Our target is ThiS from Flexivirga, a small sulfur-carrier protein of thiamine biosynthesis. The site we care about takes in part of a helix, several strands, a loop and the C-terminal tail.

Here is the target sequence: MHEVTVRYWAAAQAAAGTHEERLTAADLGQLRDAALHAHPGLESVLRMSSFLLDGRRVDGSAALPADSIVEVLPPFAGG

And here is our starting binder, an antibody Fv: VH: QVQLQQPGAELVKPGASVKLSCKASGYTFLFTFMHWVKQRPGHGLEWIGEIFLLKGTANYNEKIQKKATLTADKSSSTAFMQLSSLTSEDSAVYYCARGEGTLGIDVWGAGTTVTVSS VL: DILLTQSPAILSVSPGERVSFSCRASQSVNDSLHWYQQRTNGSPRLLIKYVSESVSGIPSRFSGSGSGTDFTLSINSVESEDIANYYCQQSFIIPETFGSGTKLEIK

The predicted pose of the binder on its target:
């Protein structure tokens, strides 16, 4: 069973209504889908967010080790 | 706003190494990435890699020959790229640039021109 | 690795004309597609982020559109200061990649 911890920062935390939770996902694509299903209000925020595994940005092809921590980092600067 | 200061030029011999600096001022990189981009004369832009400044962790373009090692010093707000085993193909302008995830690279340094010649 | 193909390589237009730049991705990049201007001897400058979002300080004559794999940058009335190379860039898949570029010339 592939469970990971997702941590939401800033606008992602506000849209999810929580700082962190556990979700079932074996890769980043599955994690985004699981997070969006759990929190439909995340849609626009997730599109614009970086996803970090061990402090490194990962993309939708990235495998997620079981019990890893993925951080959702939306943009902080407005422009 | 953020400004990125790079030295203008470096002249190096084949086989040597060079360490390029990128000093940031203006603010707040802890949740941002510093990108490094190569541009050879007559060629387009090539992404070398990025470093997450808060943790000092780097991603590299695994599809090209690895020449670069990325580091950062948070206390001086300076990012570094060391290029090793230089050849004439490494003669290029090297940009450091700030990015915020998927929103693009919004602040660019003026670039450092590296010339590899005997 | 995502290949970004820009066409044509050179656009030659008269001042005041509308011009469009094409960028095609080898696979979907969702909306993580950005456009840059690079004048001779200059650094790249971000023009449009996230397909169509405006950037502070960029003239309103620049706009972007598209989705997935097919993207367009447009200048609705070209000015002489727009002479430059234009690049698209994707930030969806690592490694990030830039397009081959389109040079804009003014007749």
């Amino acid at each position: 069973m592939h469970e990971v911890t997702v941590r939401y920062w800033a606008a992602a935390q506000a849209a999810a209504g929580t700082h962190e939770e556990r979700l079932t996902a074996a890769d980043l694509g599955q994690l985004r889908d699981a997070a969006l299903h759990a929190h439909p209000g995340l849609e626009s925020v997730l599109r614009m967010s970086s996803f970090l595994l061990d402090g490194r940005r990962v993309d939708g092809s990235a495998a997620l080790p079981a019990d890893s921590i993925v951080e959702v980092l939306p943009p902080f600067a407005g422009g | 706003q953020v400004q990125l200061q790079q030295p203008g030029a470096e002249l190096v011999k084949p086989g040597a190494s060079v360490k390029l600096s990128c000093k940031a001022s203006g603010y707040t990189f802890l949740f941002t990435f510093m990108h490094w981009v190569k541009q050879r004369p007559g060629h387009g832009l090539e992404w070398i890699g990025e470093i997450f400044l808060l943790k000092g962790t780097a991603n590299y373009n695994e599809k090209i020959q690895k020449k670069a090692t990325l580091t950062a010093d948070k206390s001086s707000s300076t990012a570094f790229m060391q290029l090793s085993s230089l050849t004439s193909e490494d003669s290029a302008v090297y940009y450091c640039a700030r990015g915020e995830g998927t929103l693009g690279i919004d602040v660019w340094g003026a670039g450092t021109t590296v010339t590899v010649s005997s | 690795d995502i290949l970004l193909t820009q066409s044509p390589a050179i656009l030659s237009v008269s001042p005041g004309e509308r011009v469009s730049f094409s960028c095609r991705a080898s696979q979907s990049v969702n909306d993580s597609l950005h456009w840059y201007q690079q004048r001779t001897n200059g650094s790249p400058r971000l023009l449009i982020k996230y397909v169509s979002e405006s950037v502070s300080g960029i003239p309103s004559r620049f706009s972007g559109s598209g989705s997935g794999t097919d993207f367009t940058l447009s200048i609705n009335s070209v000015e002489s200061e727009d002479i430059a190379n234009y690049y698209c860039q994707q930030s969806f898949i690592i490694p990030e990649t830039f397009g081959s570029g389109t040079k804009l010339e003014i007749k």

Every structure and every change in binding here is computed, not measured. Numbering runs sequentially along each chain. I call antibody residues heavy or light, so a residue with neither label is the target's. The best design at any moment is the working design, and each step is compared with it.

## Step 1: Heavy 33 and light 93

We begin with heavy F33E/light I93V. Heavy F33 rests against L52 and R57, and light I93 against D59. The pair is likely a major setback, and we leave it behind.

Light V93 still reaches D59, but heavy E33 finds no lasting partner, even with an arginine nearby. Losing the ring's packing is the probable cost.

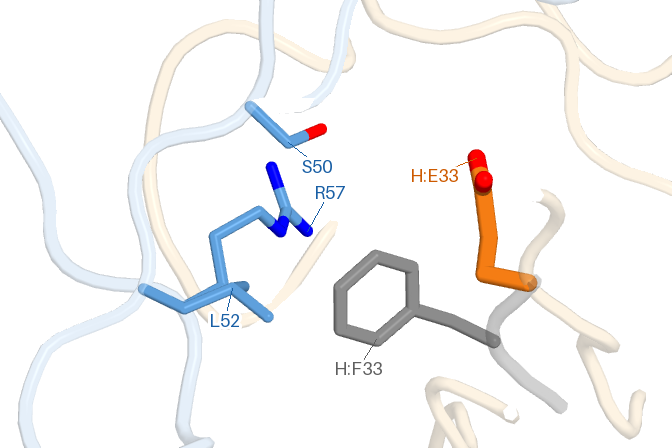
Heavy F33E is shown with the old side chain in gray, the new one in orange, and target S50, L52 and R57 in blue. Only one of the repeated predictions is pictured each time, with dashes for its possible hydrogen bonds; some don't hold up in repeat predictions, and the text doesn't count them.

## Step 2: The same two positions

Now take heavy F33M/light I93H, again replacing the ring on L52 and R57 and the isoleucine on D59. Applied to the working design, this is predicted to disfavor binding, so it is dropped.

Heavy M33 keeps L52 but loses R57, and light H93 only grazes D59. Perhaps a flexible chain supports arginine less well than a flat ring does.

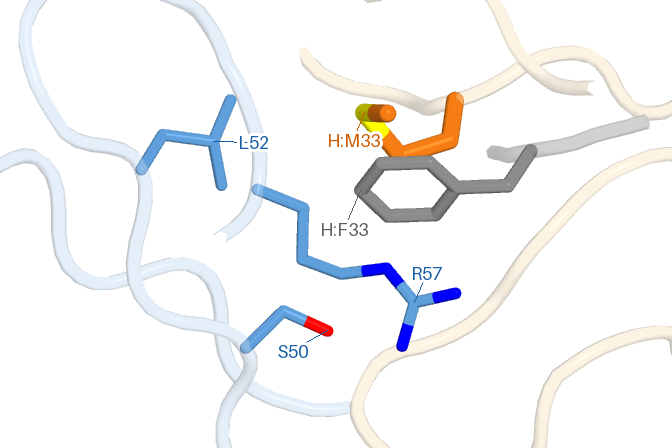
Heavy F33M appears with target S50, L52 and R57.

## Step 3: Along CDR-L3

Next, a change is made to the light chain: F92Y/I93G/E96D. Light F92 brushes D59, light I93 leans on it, and light E96 forms a salt bridge with R57. The computed outcome for binding is essentially no change, and the working design stands.

Light D96 preserves the bridge, while light Y92 and G93 hardly meet D59. That suggests the isoleucine's packing contributes little.

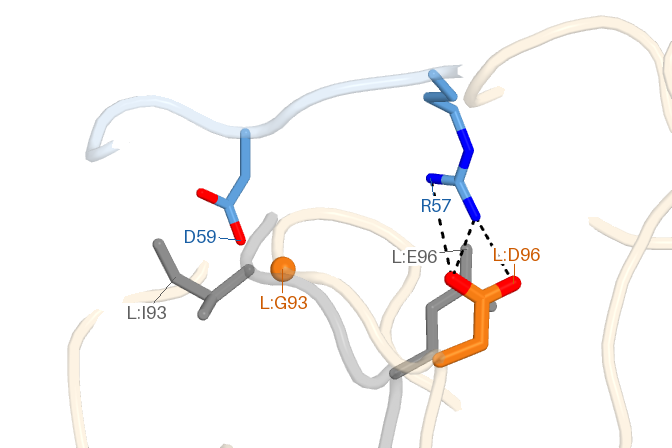
Light I93G/E96D appears with target R57 and D59.

## Step 4: Heavy 31 and 57

Consider heavy F31M/T57S. Heavy F31 lies against L73 and F76, while heavy T57 hydrogen-bonds to the G55 backbone and touches R56. With these substitutions, the modelled complex stays about as stable as before, and neither is kept.

Heavy M31 retains L73 but not F76. Heavy S57 keeps the backbone bond, presumably because it also offers a hydroxyl.

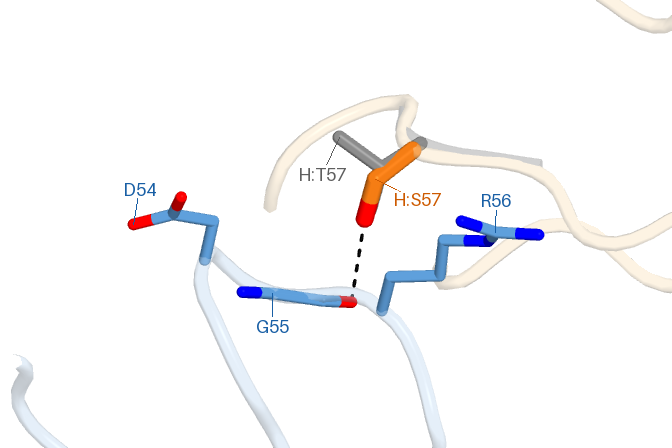
Heavy T57S sits beside target D54, G55 and R56.

## Step 5: Heavy 55 and 101

In heavy K55F/G101S, we replace a lysine salt-bridged to E71 and a glycine that scarcely reaches S50. This is a predicted gain for binding, and both substitutions enter the working design.

Heavy F55 lies across L52, G55 and E71. Heavy S101 hydrogen-bonds to the M48 and S50 backbones and the S50 side chain, and rests on P75. Together, the added packing and polar bonds seem to outweigh the lost charge pairing.

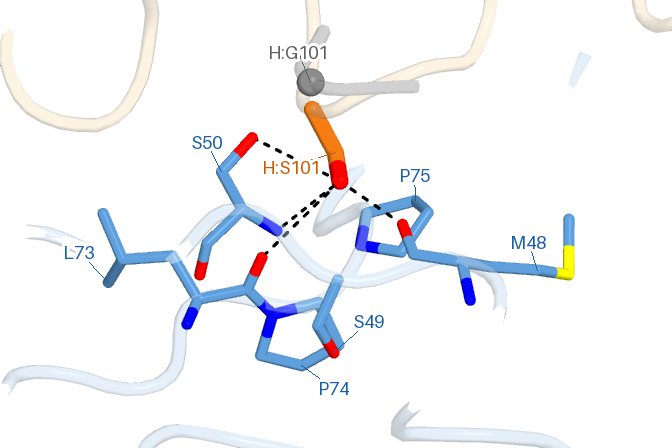
Heavy G101S is shown with target M48 to S50 and L73 to P75.

## Step 6: Heavy 101 and light 94

What about heavy S101Q/light I94A? The serine has the bonds we just met, and light I94 covers R57 and V58. After these substitutions, the binder is expected to hold the target far more loosely than the working design does, so we discard them.

Heavy Q101 touches S50 and L73 through P75 without those hydrogen bonds. Light A94 keeps only its backbone bond to D59. One side chain may be too long, and the other too short.

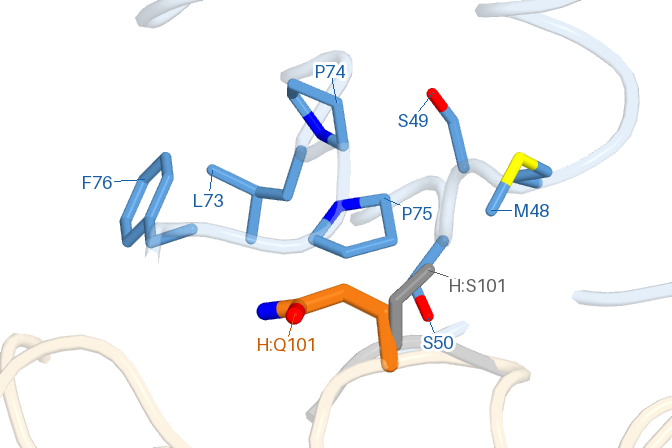
Heavy S101Q is shown with target M48 to S50 and L73 to F76.

## Step 7: Heavy 54 and 57

Now we have heavy L54F/T57S. Heavy L54 has no regular partner, and heavy T57 bonds to the G55 backbone. This is likely a wash, and it is not carried forward.

Heavy F54 finds no partner either, and heavy S57 preserves the bond, so the target probably sees little difference.

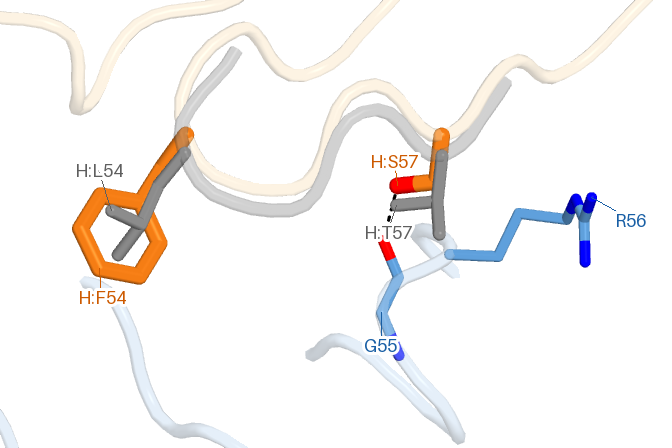
Heavy L54F/T57S appears with target G55 and R56.

## Step 8: Heavy 103 and light 50

Heavy L103R/light Y50F replaces a leucine lying on M48 and P75 and a tyrosine bonded to the R47 backbone. Applied to the working design, the pair disfavors binding in the prediction, and we set it aside.

Heavy R103 keeps only P75, and light F50, lacking the hydroxyl, loses its hold. Heavy E100 and S101 also lose bonds to the target backbone. Either the charge on a nonpolar patch or the missing hydroxyl could be responsible.

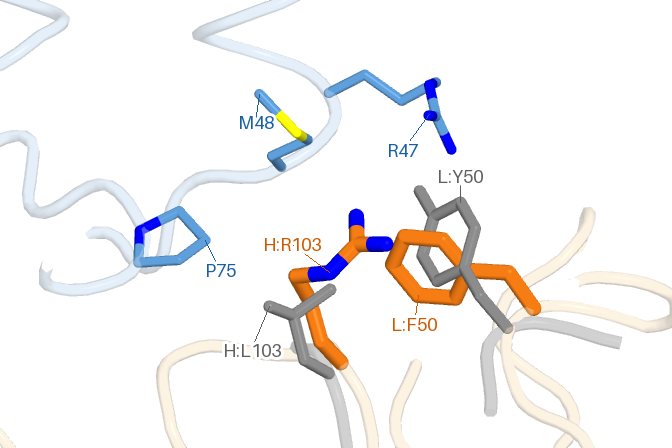
Heavy L103R/light Y50F appears with target R47, M48 and P75.

## Step 9: Heavy 57 and CDR-L1

The next change is heavy T57S/light D31I/light S32Y. Heavy T57 bonds to G55, and neither light residue currently has a stable contact. The predicted outcome for binding is an improvement, and all three are kept.

Heavy S57 retains its bond and touches R56. Light I31 and Y32 both settle against R47, with the tyrosine also bonding to its backbone. Covering R47 may explain the gain, though no substitution is tested alone.

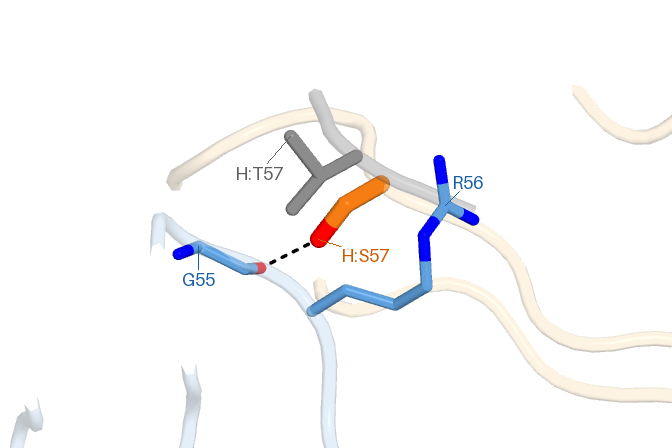
Heavy T57S sits beside target G55 and R56.

## Step 10: Heavy 100 and 102

Turn to heavy E100Y/T102L. Both old residues hydrogen-bond to target backbone, heavy E100 at F76 and A77 and heavy T102 at M48. Owing to this pair, the modelled complex weakens, and the working design stands.

Heavy Y100 now rests on F76 and heavy L102 on S49, while heavy S101 loses its bonds to the M48 and S50 backbones. Bulk seems a poor exchange for this loop's polar contacts.

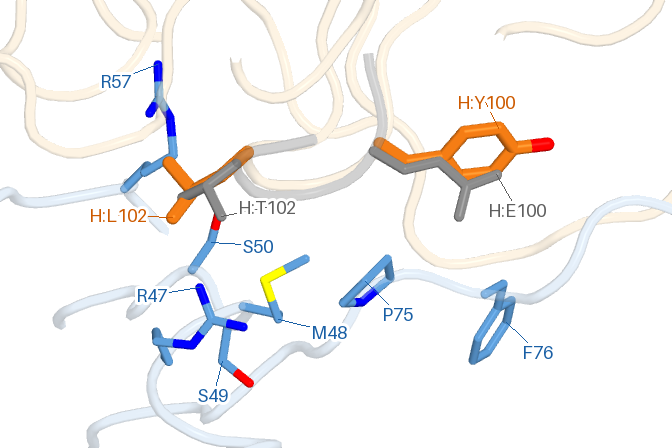
Heavy E100Y/T102L is shown with target residues including M48, S49, P75 and F76.

## Step 11: Heavy 33, heavy 100 and light 31

Here is heavy F33T/heavy E100D/light I31T. Heavy F33 now touches S50, R57 and L73, heavy E100 bonds to the tail, and light I31 meets R47. The combination is a large predicted loss for binding, and is dropped.

Heavy D100 keeps the tail bonds, light T31 only skims R47, and heavy T33 has no lasting contact. As in the first step, suspicion falls on the missing ring.

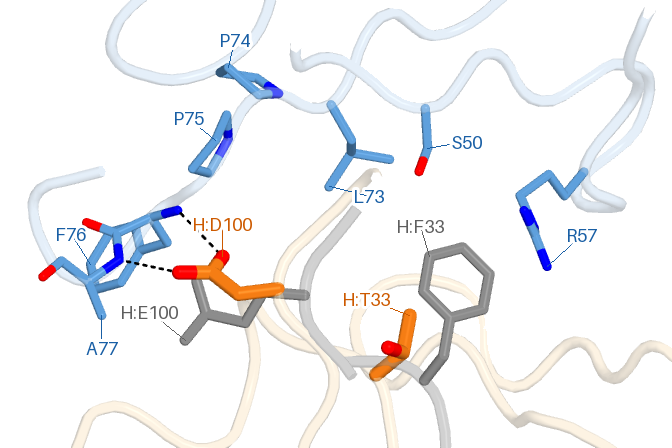
Heavy F33T/E100D is shown with target S50, R57 and L73 to A77.

## Step 12: Heavy 55, 57 and 101

Heavy F55K/S57T/S101G restores three starting residues. It replaces the ring on L52, G55 and E71, the serine bonded to G55, and the serine bonded to M48 and S50. Afterward, the binder is predicted to hold on more loosely than the working design does, so we keep what we had.

Heavy T57 maintains its bond, but heavy K55 and G101 hardly reach the target. This supports our reading of step 5, still without separating those two positions.

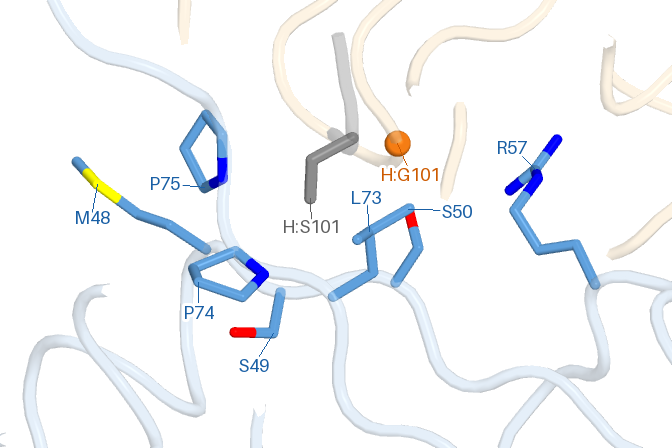
Heavy S101G appears with target residues including M48, S50 and P75.

## Step 13: Heavy 52 and light 94

Now consider heavy F52Y/light I94H. Heavy F52 sits on L52 and L73, and light I94 runs along R57, V58 and D59. The pair is likely a severe setback, and is not kept.

Heavy Y52 has the same partners. Light H94 gains a hydrogen bond to D59 but stops packing against V58 and D59. Lost packing or a buried hydroxyl might contribute, but the contacts do not explain so large a drop.

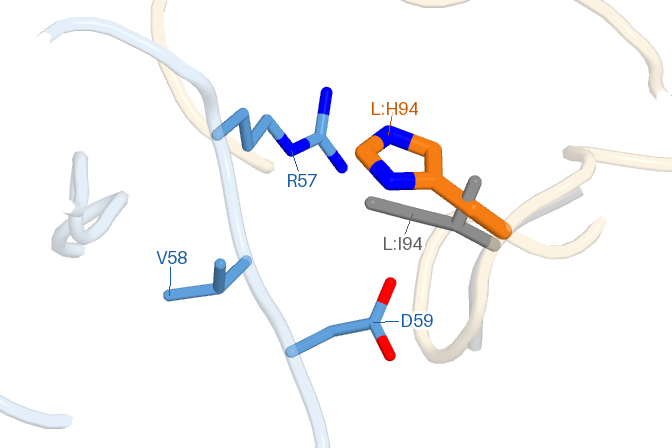
Light I94H sits beside target R57, V58 and D59.

## Step 14: Heavy 100 and light 31

Heavy E100M/light I31D replaces the glutamate bonded to F76 and A77 and the isoleucine on R47. Applied to the working design, it is computed to be binding-neutral, and we move on without it.

Heavy M100 rests on F76, and light D31 has no regular partner. Those old contacts seem dispensable, which points toward heavy T102L as the trouble in step 10.

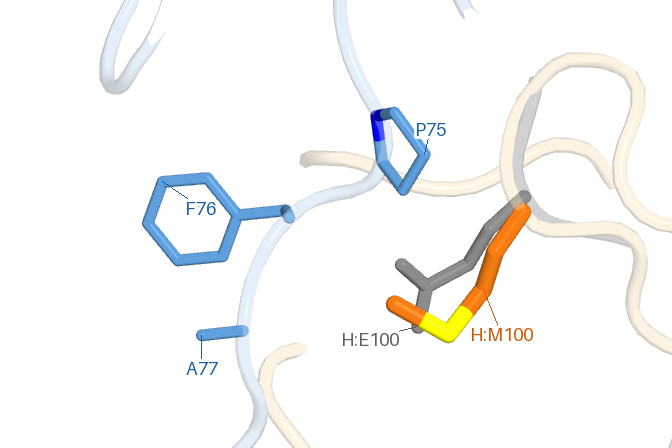
Heavy E100M appears with target P75, F76 and A77.

## Step 15: Heavy 58 and light 32

Another change is made: heavy A58V/light Y32L. The alanine grazes R56, while the tyrosine lies against R47 and bonds to its backbone. The expected outcome for binding is no real change, so the working design stays.

Heavy V58 still only grazes R56, and light L32 nearly lets go of R47. New packing, heavy S101 on P74 and heavy T102 on M48, may compensate.

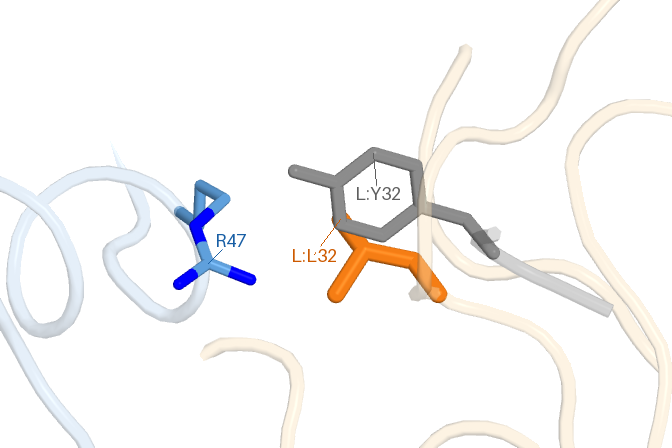
Light Y32L is shown with target R47.

## Step 16: Heavy 55 and light 50

Take heavy F55L/light Y50F. Heavy F55 spans L52, G55 and E71, and light Y50 now rests on M48. Owing to these substitutions, the complex is predicted to weaken, and both are dropped.

Light F50 keeps M48, but heavy L55 reaches only G55, and heavy F31 loses W9. Leucine probably covers too little surface, although the tyrosine's hydroxyl may matter too.

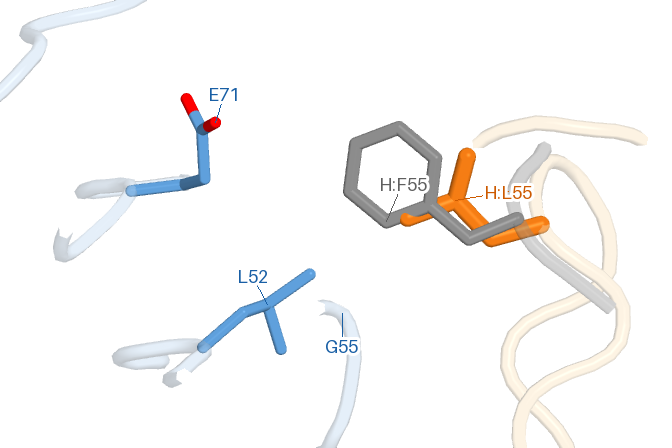
Heavy F55L appears with target L52, G55 and E71.

## Step 17: Heavy 53 and 54

In heavy L53P/L54F, the first leucine has no stable contact and the second now touches W9. The pair is a predicted gain for binding, and joins the working design.

Heavy P53 stays clear of the target, while heavy F54 and F55 both meet W9. Heavy S101 loses its bonds to M48 and S50, though it bonds to the L73 and P74 backbones. Since heavy L54F brought no evident benefit in step 7, proline may shape the loop for these rings, or the intervening substitutions may have positioned it.

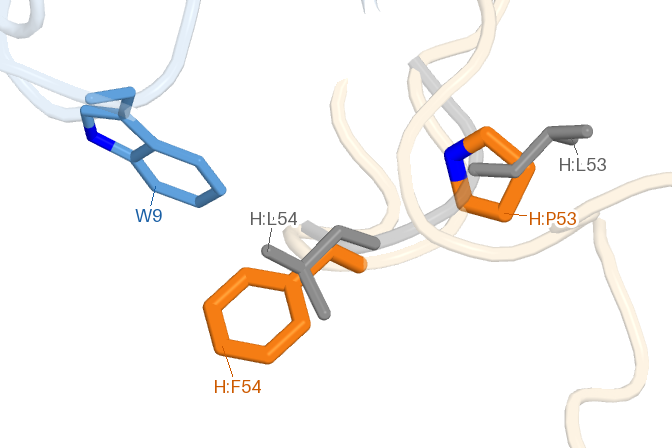
Heavy L53P/L54F is shown with target W9.

## What this target wants

That brings us to the best design, predicted to bind far better than the start and with a confidently modelled interface. It carries heavy L53P/L54F/K55F/T57S/G101S and light D31I/S32Y.

Here is its sequence: VH: QVQLQQPGAELVKPGASVKLSCKASGYTFLFTFMHWVKQRPGHGLEWIGEIFPFFGSANYNEKIQKKATLTADKSSSTAFMQLSSLTSEDSAVYYCARGESTLGIDVWGAGTTVTVSS VL: DILLTQSPAILSVSPGERVSFSCRASQSVNIYLHWYQQRTNGSPRLLIKYVSESVSGIPSRFSGSGSGTDFTLSINSVESEDIANYYCQQSFIIPETFGSGTKLEIK

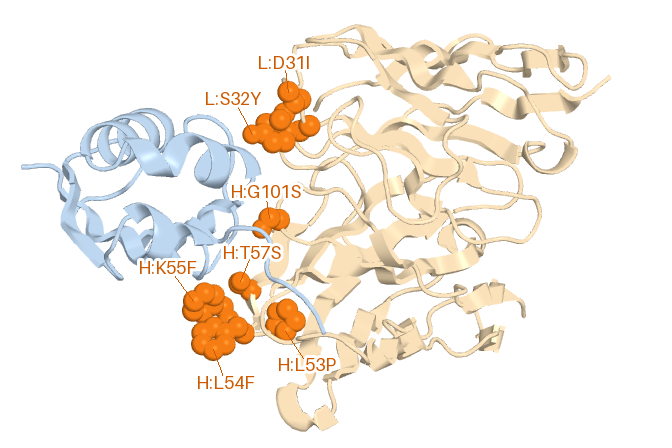
The final complex has the target in pale blue, the binder in pale orange, and side chains that differ from the start as orange spheres.

The predictions favor aromatic rings over the target's strands: phenylalanine at heavy 33 and 52 around L52 and L73, and at heavy 54 and 55 around W9, with proline at heavy 53. They favor small hydroxyl side chains at heavy 101 and 102, where target backbone is within reach. Around R57, they support keeping acids at heavy 50 and light 96, though neither charge is ever removed, and isoleucine at light 94. Heavy 57 takes serine or threonine, and heavy 100 and light 31 and 32 appear more forgiving.

They argue against losing the ring at heavy 33 or 55, enlarging heavy 101 or 102, charging heavy 103, adding polarity at heavy 52 and light 94, and removing the hydroxyl at light 50. Because the substitutions always come in groups, each of those preferences remains an inference.